# Side-chain substitutions in a minibinder against a creatininase family protein

Target, a creatininase family protein from a Thermoprotei archaeon: MKKYDLSQMTYEEARNYFKEKDLAILPIGSVEQHGKQNPLGTDYLIAYRLALEAAKKTEIITLPPIPFGISSHHRHFPGTIYISEAHFKDYVRDVCLSLKRHGVRKILVINGHGGNLCSLMSLARELKREGLLVIIFSGGLYLS

Starting design, a 63-residue minibinder: NDEEEEKLLELIILLAKLMNKINDPDDPTDEDDYDEIIRILLEVMKKYPGKDFDNFFIFIFFW

A model of the two together, with the target as the first chain:
Amino acid sequence: MKKYDLSQMTYEEARNYFKEKDLAILPIGSVEQHGKQNPLGTDYLIAYRLALEAAKKTEIITLPPIPFGISSHHRHFPGTIYISEAHFKDYVRDVCLSLKRHGVRKILVINGHGGNLCSLMSLARELKREGLLVIIFSGGLYLS
Amino acid sequence: NDEEEEKLLELIILLAKLMNKINDPDDPTDEDDYDEIIRILLEVMKKYPGKDFDNFFIFIFFW
């Protein structure tokens, strides 16, 4: 497999992947401040870098990152992009159910932003009823 | 830092490999696979004692 991000694959490459595999990696972050020296997208850039490298070593595809998250604690900082909990949860649900339509049964979420976690946990329980196993790998993805 | 990132990457790779072995997440005969995944992940996390994993969560939802 030469490509490891779904957004870089042709439809034939994606079709071939989904014939053989039922697992995908979904990196999620936020756009908010992480100190003066760090880019606003630190959470999703790290989550995506880890997802892409894991995809290369396992031959399990990653999606491109979801860059916007729940950032209500930092919404007053310059550059913060804020998504309401309801819209974030519904958006991620739609991504997961689209993958299910392609035969995915297992999703590994790499969550780089703690503000997303409660909504992701709630969503994972709901998706289990839809026949999707969602495992969330969350927390200290950014390093210092 | 690069050391912490490599530790996280090792865990993510292991988790993806373990998840890939689950044949049918709705099949109750696969429950031993979930127990094995949890056991292996806990053993790997002991390999990295201390604060590196204090803010670190893996959530597996079973029916």

The binder's first helix lies across target helix residues L50, A54 and T58 and strand residues L108, I110, I135 and F137. A binder strand pairs with the target backbone at I136 and S138, while binder loops reach target K106 and K128. All structures and binding outcomes here are computed predictions rather than measured results. Each variant is compared with its parent, the best design so far.

## I13F

I13F ranks far worse than the parent. Binder I13, in the first helix, rests against target A54, K57 and T58, and with phenylalanine the binder cannot be placed reliably. The ring is probably too bulky for this meeting of helices, and I13 stays.

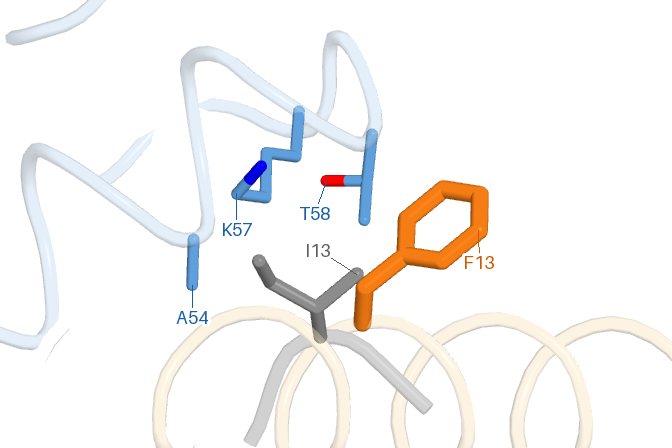
I13F beside target A54, K57 and T58, with the old side chain gray, the new one orange and target residues blue. Dashes in these pictures mark polar contacts in a single prediction; the discussion ignores those that don't recur across predictions.

## I12Y, M19W, P25W and F56W

Together, I12Y, M19W, P25W and F56W are strongly disfavored by the calculation. In the parent, binder I12 contacts target L50, I110 and F137, and M19 nestles among target L23, K106, L108 and I135. Binder P25 meets target R105 and L133, and F56 meets target F137. The variant has no dependable binding geometry and is dropped. Every side chain grows, which suggests crowding, but no single substitution can be blamed.

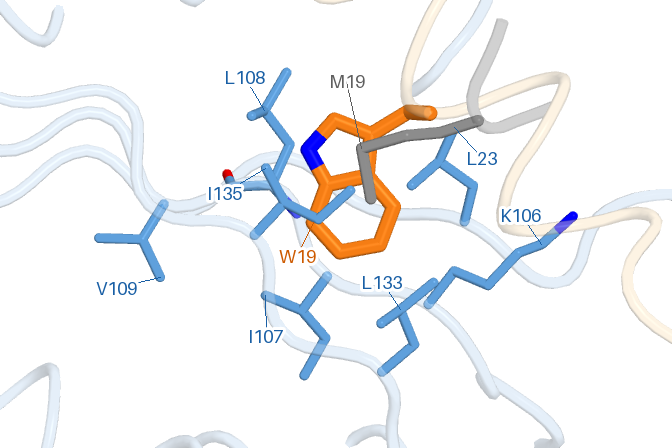
M19W, with the variant laid onto the parent's pose, near target L23, K106, L108 and I135.

## N1D, L8Y, Y34I and F56Y

The variant carrying N1D, L8Y, Y34I and F56Y ranks about level with the parent. Binder Y8 gives up leucine's contact with target L50, keeps F137, reaches L141 and hydrogen-bonds to the G140 backbone. Binder Y56 still meets target F137, I34 only grazes target L133, and D1 brushes the target's C-terminus. Gains and losses may cancel, and none of these substitutions is kept.

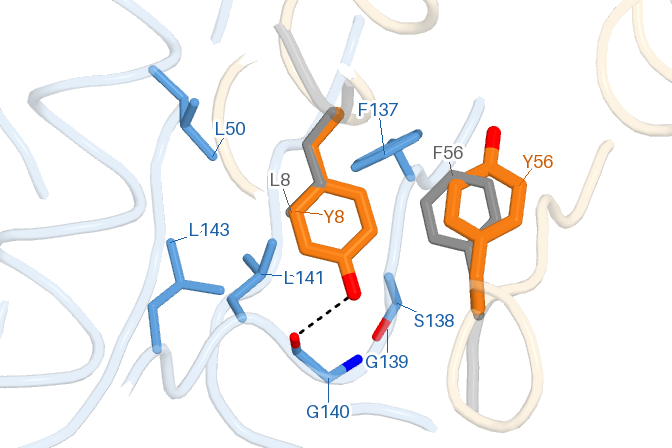
L8Y and F56Y with target L50, F137, G140 and L141.

## L9M

L9M underperforms in silico. Binder L9, in the first helix, lies against target E53 and A54, whereas the methionine variant's placement is uncertain. Leucine's branched shape may suit this surface better than a longer, more flexible chain. L9 is retained.

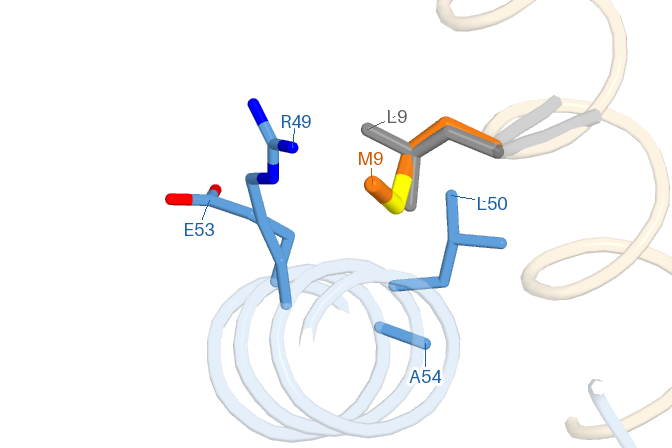
L9M near target R49, L50, E53 and A54.

## N1M

N1M gives a better predicted binder. The binder's N-terminal asparagine has no consistent partner, while methionine lies against target R49 and L50. It plausibly adds nonpolar contact with the leucine and the aliphatic stem of the arginine. This variant becomes the parent.

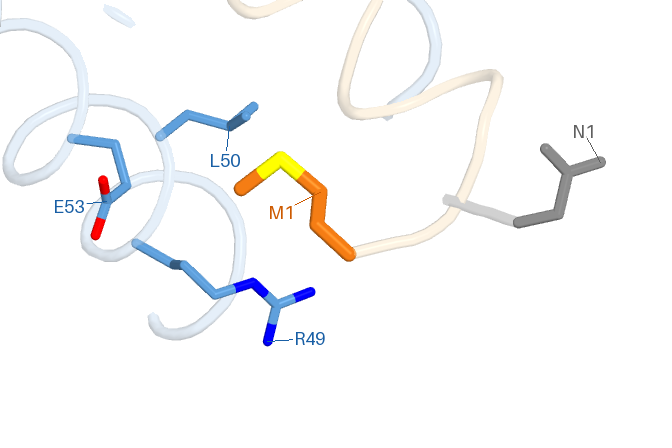
N1M, with the old binder laid onto the new pose, beside target R49, L50 and E53.

## W63D

W63D leaves the ranking essentially unchanged. The binder's last residue only skims target K128 as either tryptophan or aspartate, so the negative charge yields no salt bridge. Elsewhere, binder L8 picks up target L141, and F61 picks up target M121 and A124, without evident benefit. The parent keeps W63.

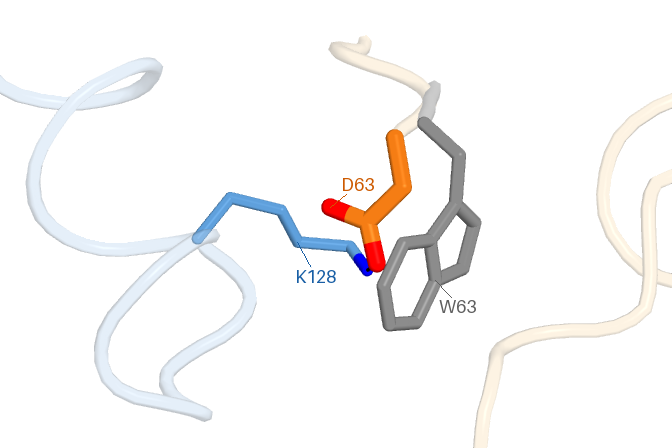
W63D and target K128.

## N55R

The calculation neither favors nor disfavors N55R. This binder loop residue, just before the strand, loses its contact with target Y142 but retains its hydrogen bond to target G140. That bond joins backbone to backbone, which may explain the tolerance for a different side chain. N55 stays.

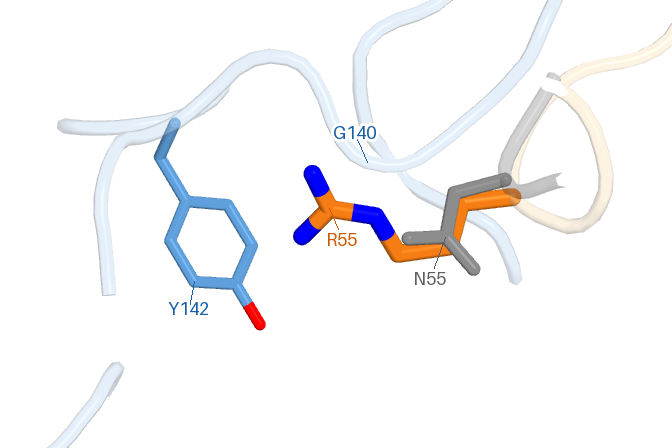
N55R beside target G140 and Y142.

## E4R, E5Q, L8I and F59Y

The combination of E4R, E5Q, L8I and F59Y outperforms the parent in silico. In the first helix, where E4 has no stable partner, R4 hydrogen-bonds to the target backbone at G140 and L143. Binder Q5 trades glutamate's salt bridge with target R49 for a hydrogen bond to the target L141 backbone, and I8 touches target L141 as well as F137.

On the binder strand, Y59 preserves the ring's contacts with target M121, A124, R125 and I136 and adds a hydrogen bond to R125. Binder N55 loses its backbone bond to target G140. A better predicted hold on the target's C-terminal stretch may underlie the gain, although the individual effects cannot be separated. All four substitutions are carried forward.

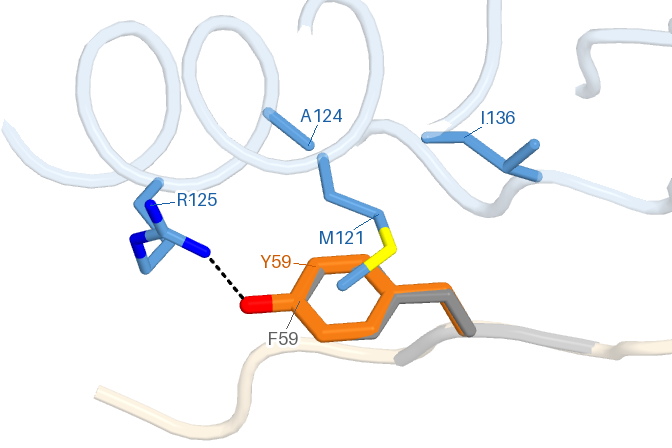
F59Y among target M121, A124, R125 and I136.

## F56I

F56I is superior by the score. At the start of the binder strand, phenylalanine touches target F137, G139, G140 and L141, while isoleucine keeps only F137. Elsewhere, binder N20 gains target I60, and binder L15 loses target F137. These contacts do not readily explain the improvement. A compact, β-branched residue may suit the strand and leave more room for the target's C-terminal stretch. I56 joins the parent.

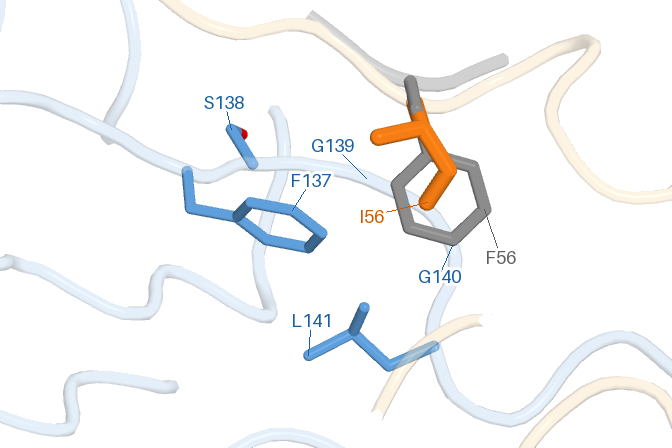
F56I alongside target residues F137 through L141.

## W63D in the I56 background

Made in this parent, W63D ranks worse. Both side chains again make only glancing contact with target K128, so the interface offers no clear cause. A substitution that is neutral in one background can evidently be costly in another, and W63 remains.

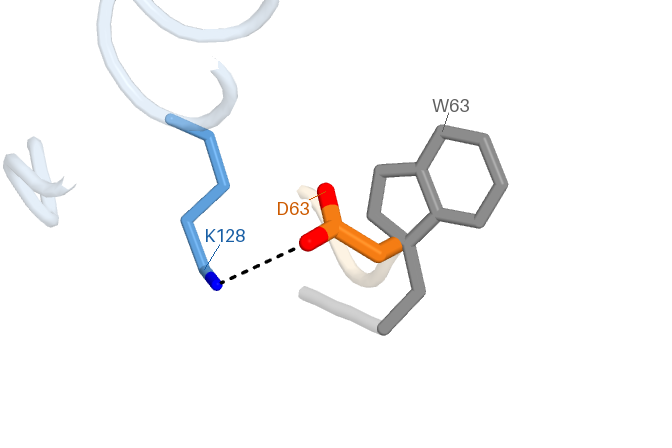
W63D near target K128.

## R4Y

R4Y produces a poorer predicted binder. Binder R4 hydrogen-bonds to the target backbone at G140 and L143 and leans on L143 and S144. Tyrosine lies against target G140, Y142 and L143 and keeps the bond to G140, but loses the one to L143. Arginine's multiple donors probably bridge backbone carbonyls better than a lone hydroxyl can. R4 is kept.

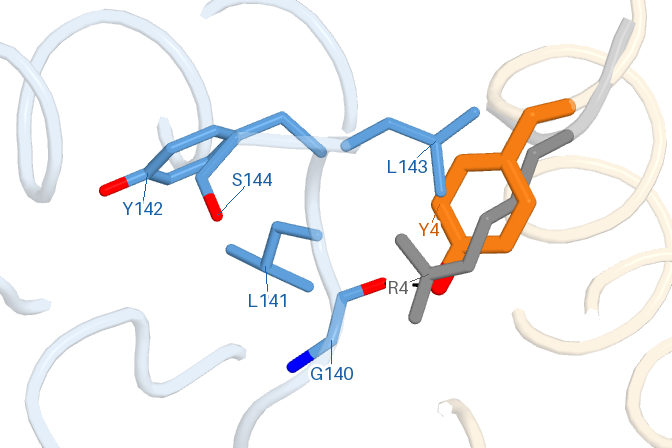
R4Y with target residues G140 through S144.

## Y34F

Y34F is disfavored by the calculation. Binder Y34, in the second helix, touches target L133, while phenylalanine makes no lasting target contact. Binder P25 also loses its contact with target R105 and its backbone hydrogen bond to target K128. Tyrosine may help position that loop in this parent, although the earlier neutral variant containing Y34I suggests the hydroxyl is not always needed. Y34 stays.

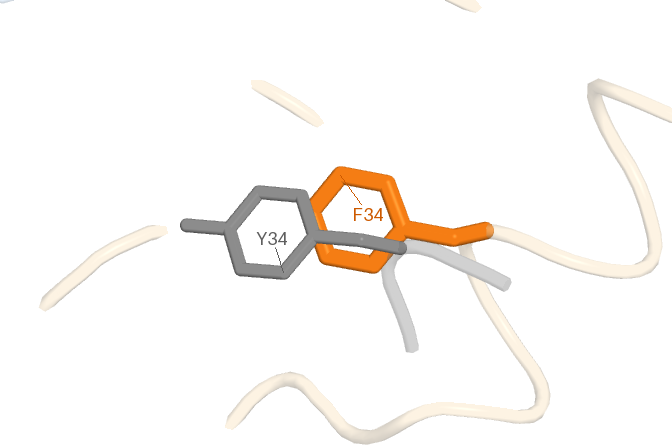
Y34F, with the old binder laid onto the new pose and no target residue close enough to draw.

## R4E, I13L, F57I and Y59M

With R4E, I13L, F57I and Y59M, the design is far inferior by the score. Binder E4 cannot donate arginine's hydrogen bonds and disengages from the target, and neighboring Q5 loses its bond to target L141. Binder L13 keeps target A54 and K57 but not T58.

The strand's backbone pairing survives, but binder I57 loses target M121, and M59 loses target A124 and R125, including the hydrogen bond. Lost polar anchoring and reduced aromatic coverage could both contribute. The whole set is discarded.

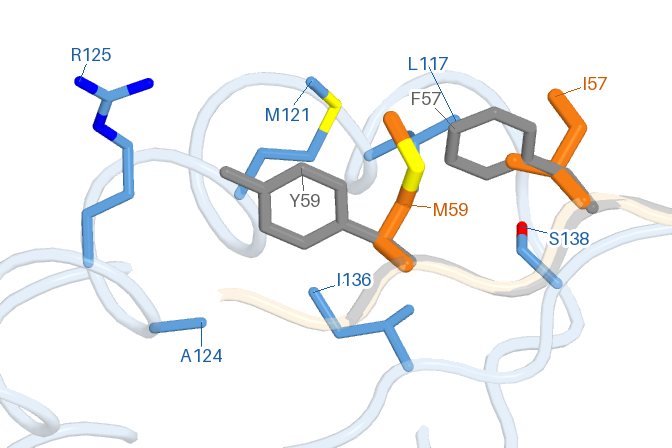
Y59M and F57I with target L117, M121, A124, R125, I136 and S138.

## A16I

A16I performs about as well as the parent in silico. In the first helix, alanine scarcely reaches the target, whereas isoleucine settles against target I25, T58, I60 and L108. However, binder K17 loses target T58, and binder N20 loses target L23 and I60. Filling this space may simply displace neighboring contacts, and A16 is retained.

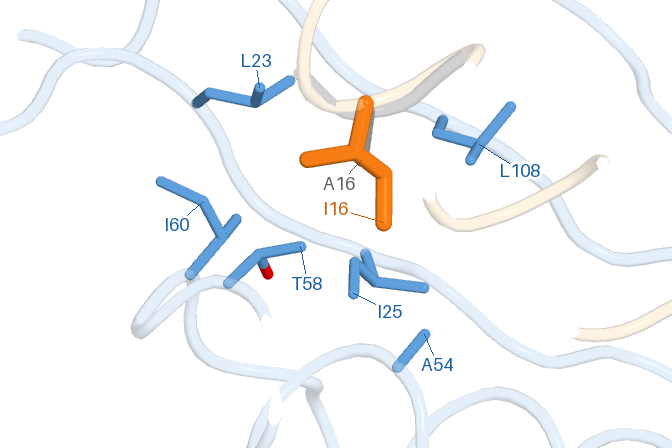
A16I among target L23, I25, T58, I60 and L108.

## K17R

K17R is a comparable predicted binder to the parent. In the first helix, lysine's contact with target T58 gives way to a hydrogen bond from arginine to the target K57 backbone. The exchange appears to be an even one, and K17 stays.

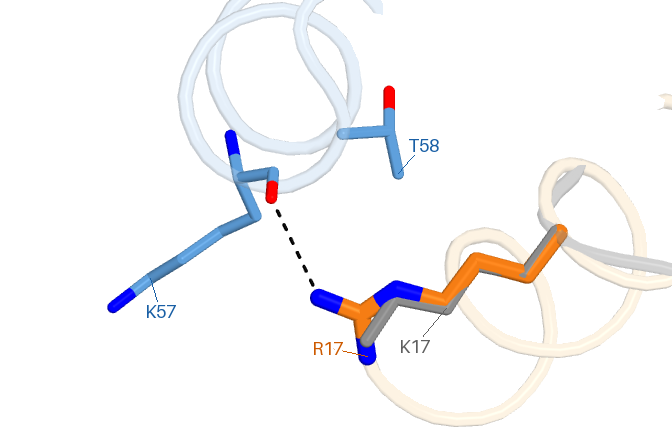
K17R beside target K57 and T58.

## I56W

I56W underperforms by a wide margin in silico. Both side chains meet target F137 from the binder strand, and binder N20 loses target I60, a small change for so large a drop. Since isoleucine also outranks phenylalanine here, bulk or weaker strand preference is a plausible cause. I56 is kept.

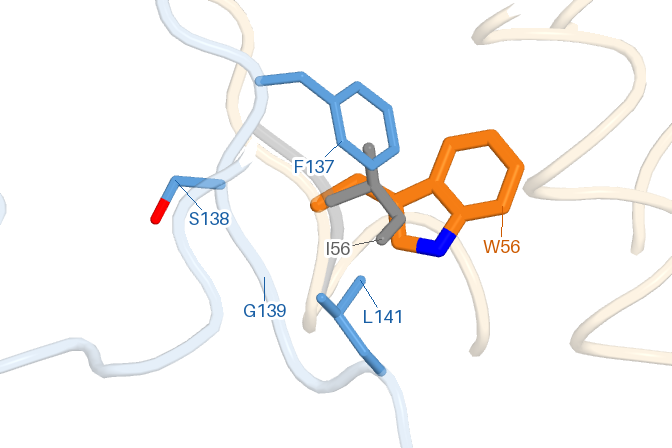
I56W with target F137, S138, G139 and L141.

## The resulting design

The best design overall carries N1M, E4R, E5Q, L8I, F56I and F59Y. It ranks far better than the starting design, and its interface is predicted with confidence.

Final sequence: MDERQEKILELIILLAKLMNKINDPDDPTDEDDYDEIIRILLEVMKKYPGKDFDNIFIYIFFW

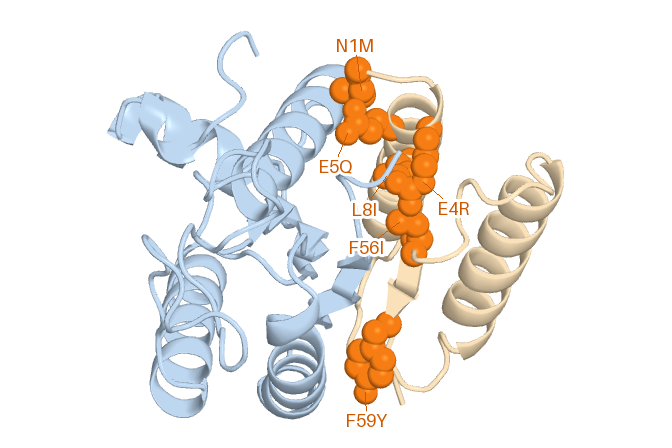
The whole final complex, with the target pale blue, the binder pale orange and side chains that differ from the start as orange spheres.

## What the predictions favor against this target

The predictions favor a nonpolar helix face beside a paired strand. Binder I8, L11, I12, I56 and I58 surround target F137, L9 and I13 meet the target helix around A54, and L15 and M19 cover target L108 and I135. Binder F57 and Y59 pair with the target backbone at S138 and I136 and lay their rings over target M121. At binder position 56, compact isoleucine is preferred to phenylalanine or tryptophan.

At the edges, the calculation favors methionine at binder position 1, next to target R49, and arginine at position 4, donating hydrogen bonds to the target's C-terminal backbone. It also favors keeping binder Y34 and W63 in the final background. Binder Q5, I8 and Y59 are supported only as part of a group.

The changes to avoid in the binder are a bulky ring at position 13, tryptophan at 56, methionine at 9, tyrosine at 4 and phenylalanine at 34. Added contact alone, as with A16I, does not ensure better predicted binding.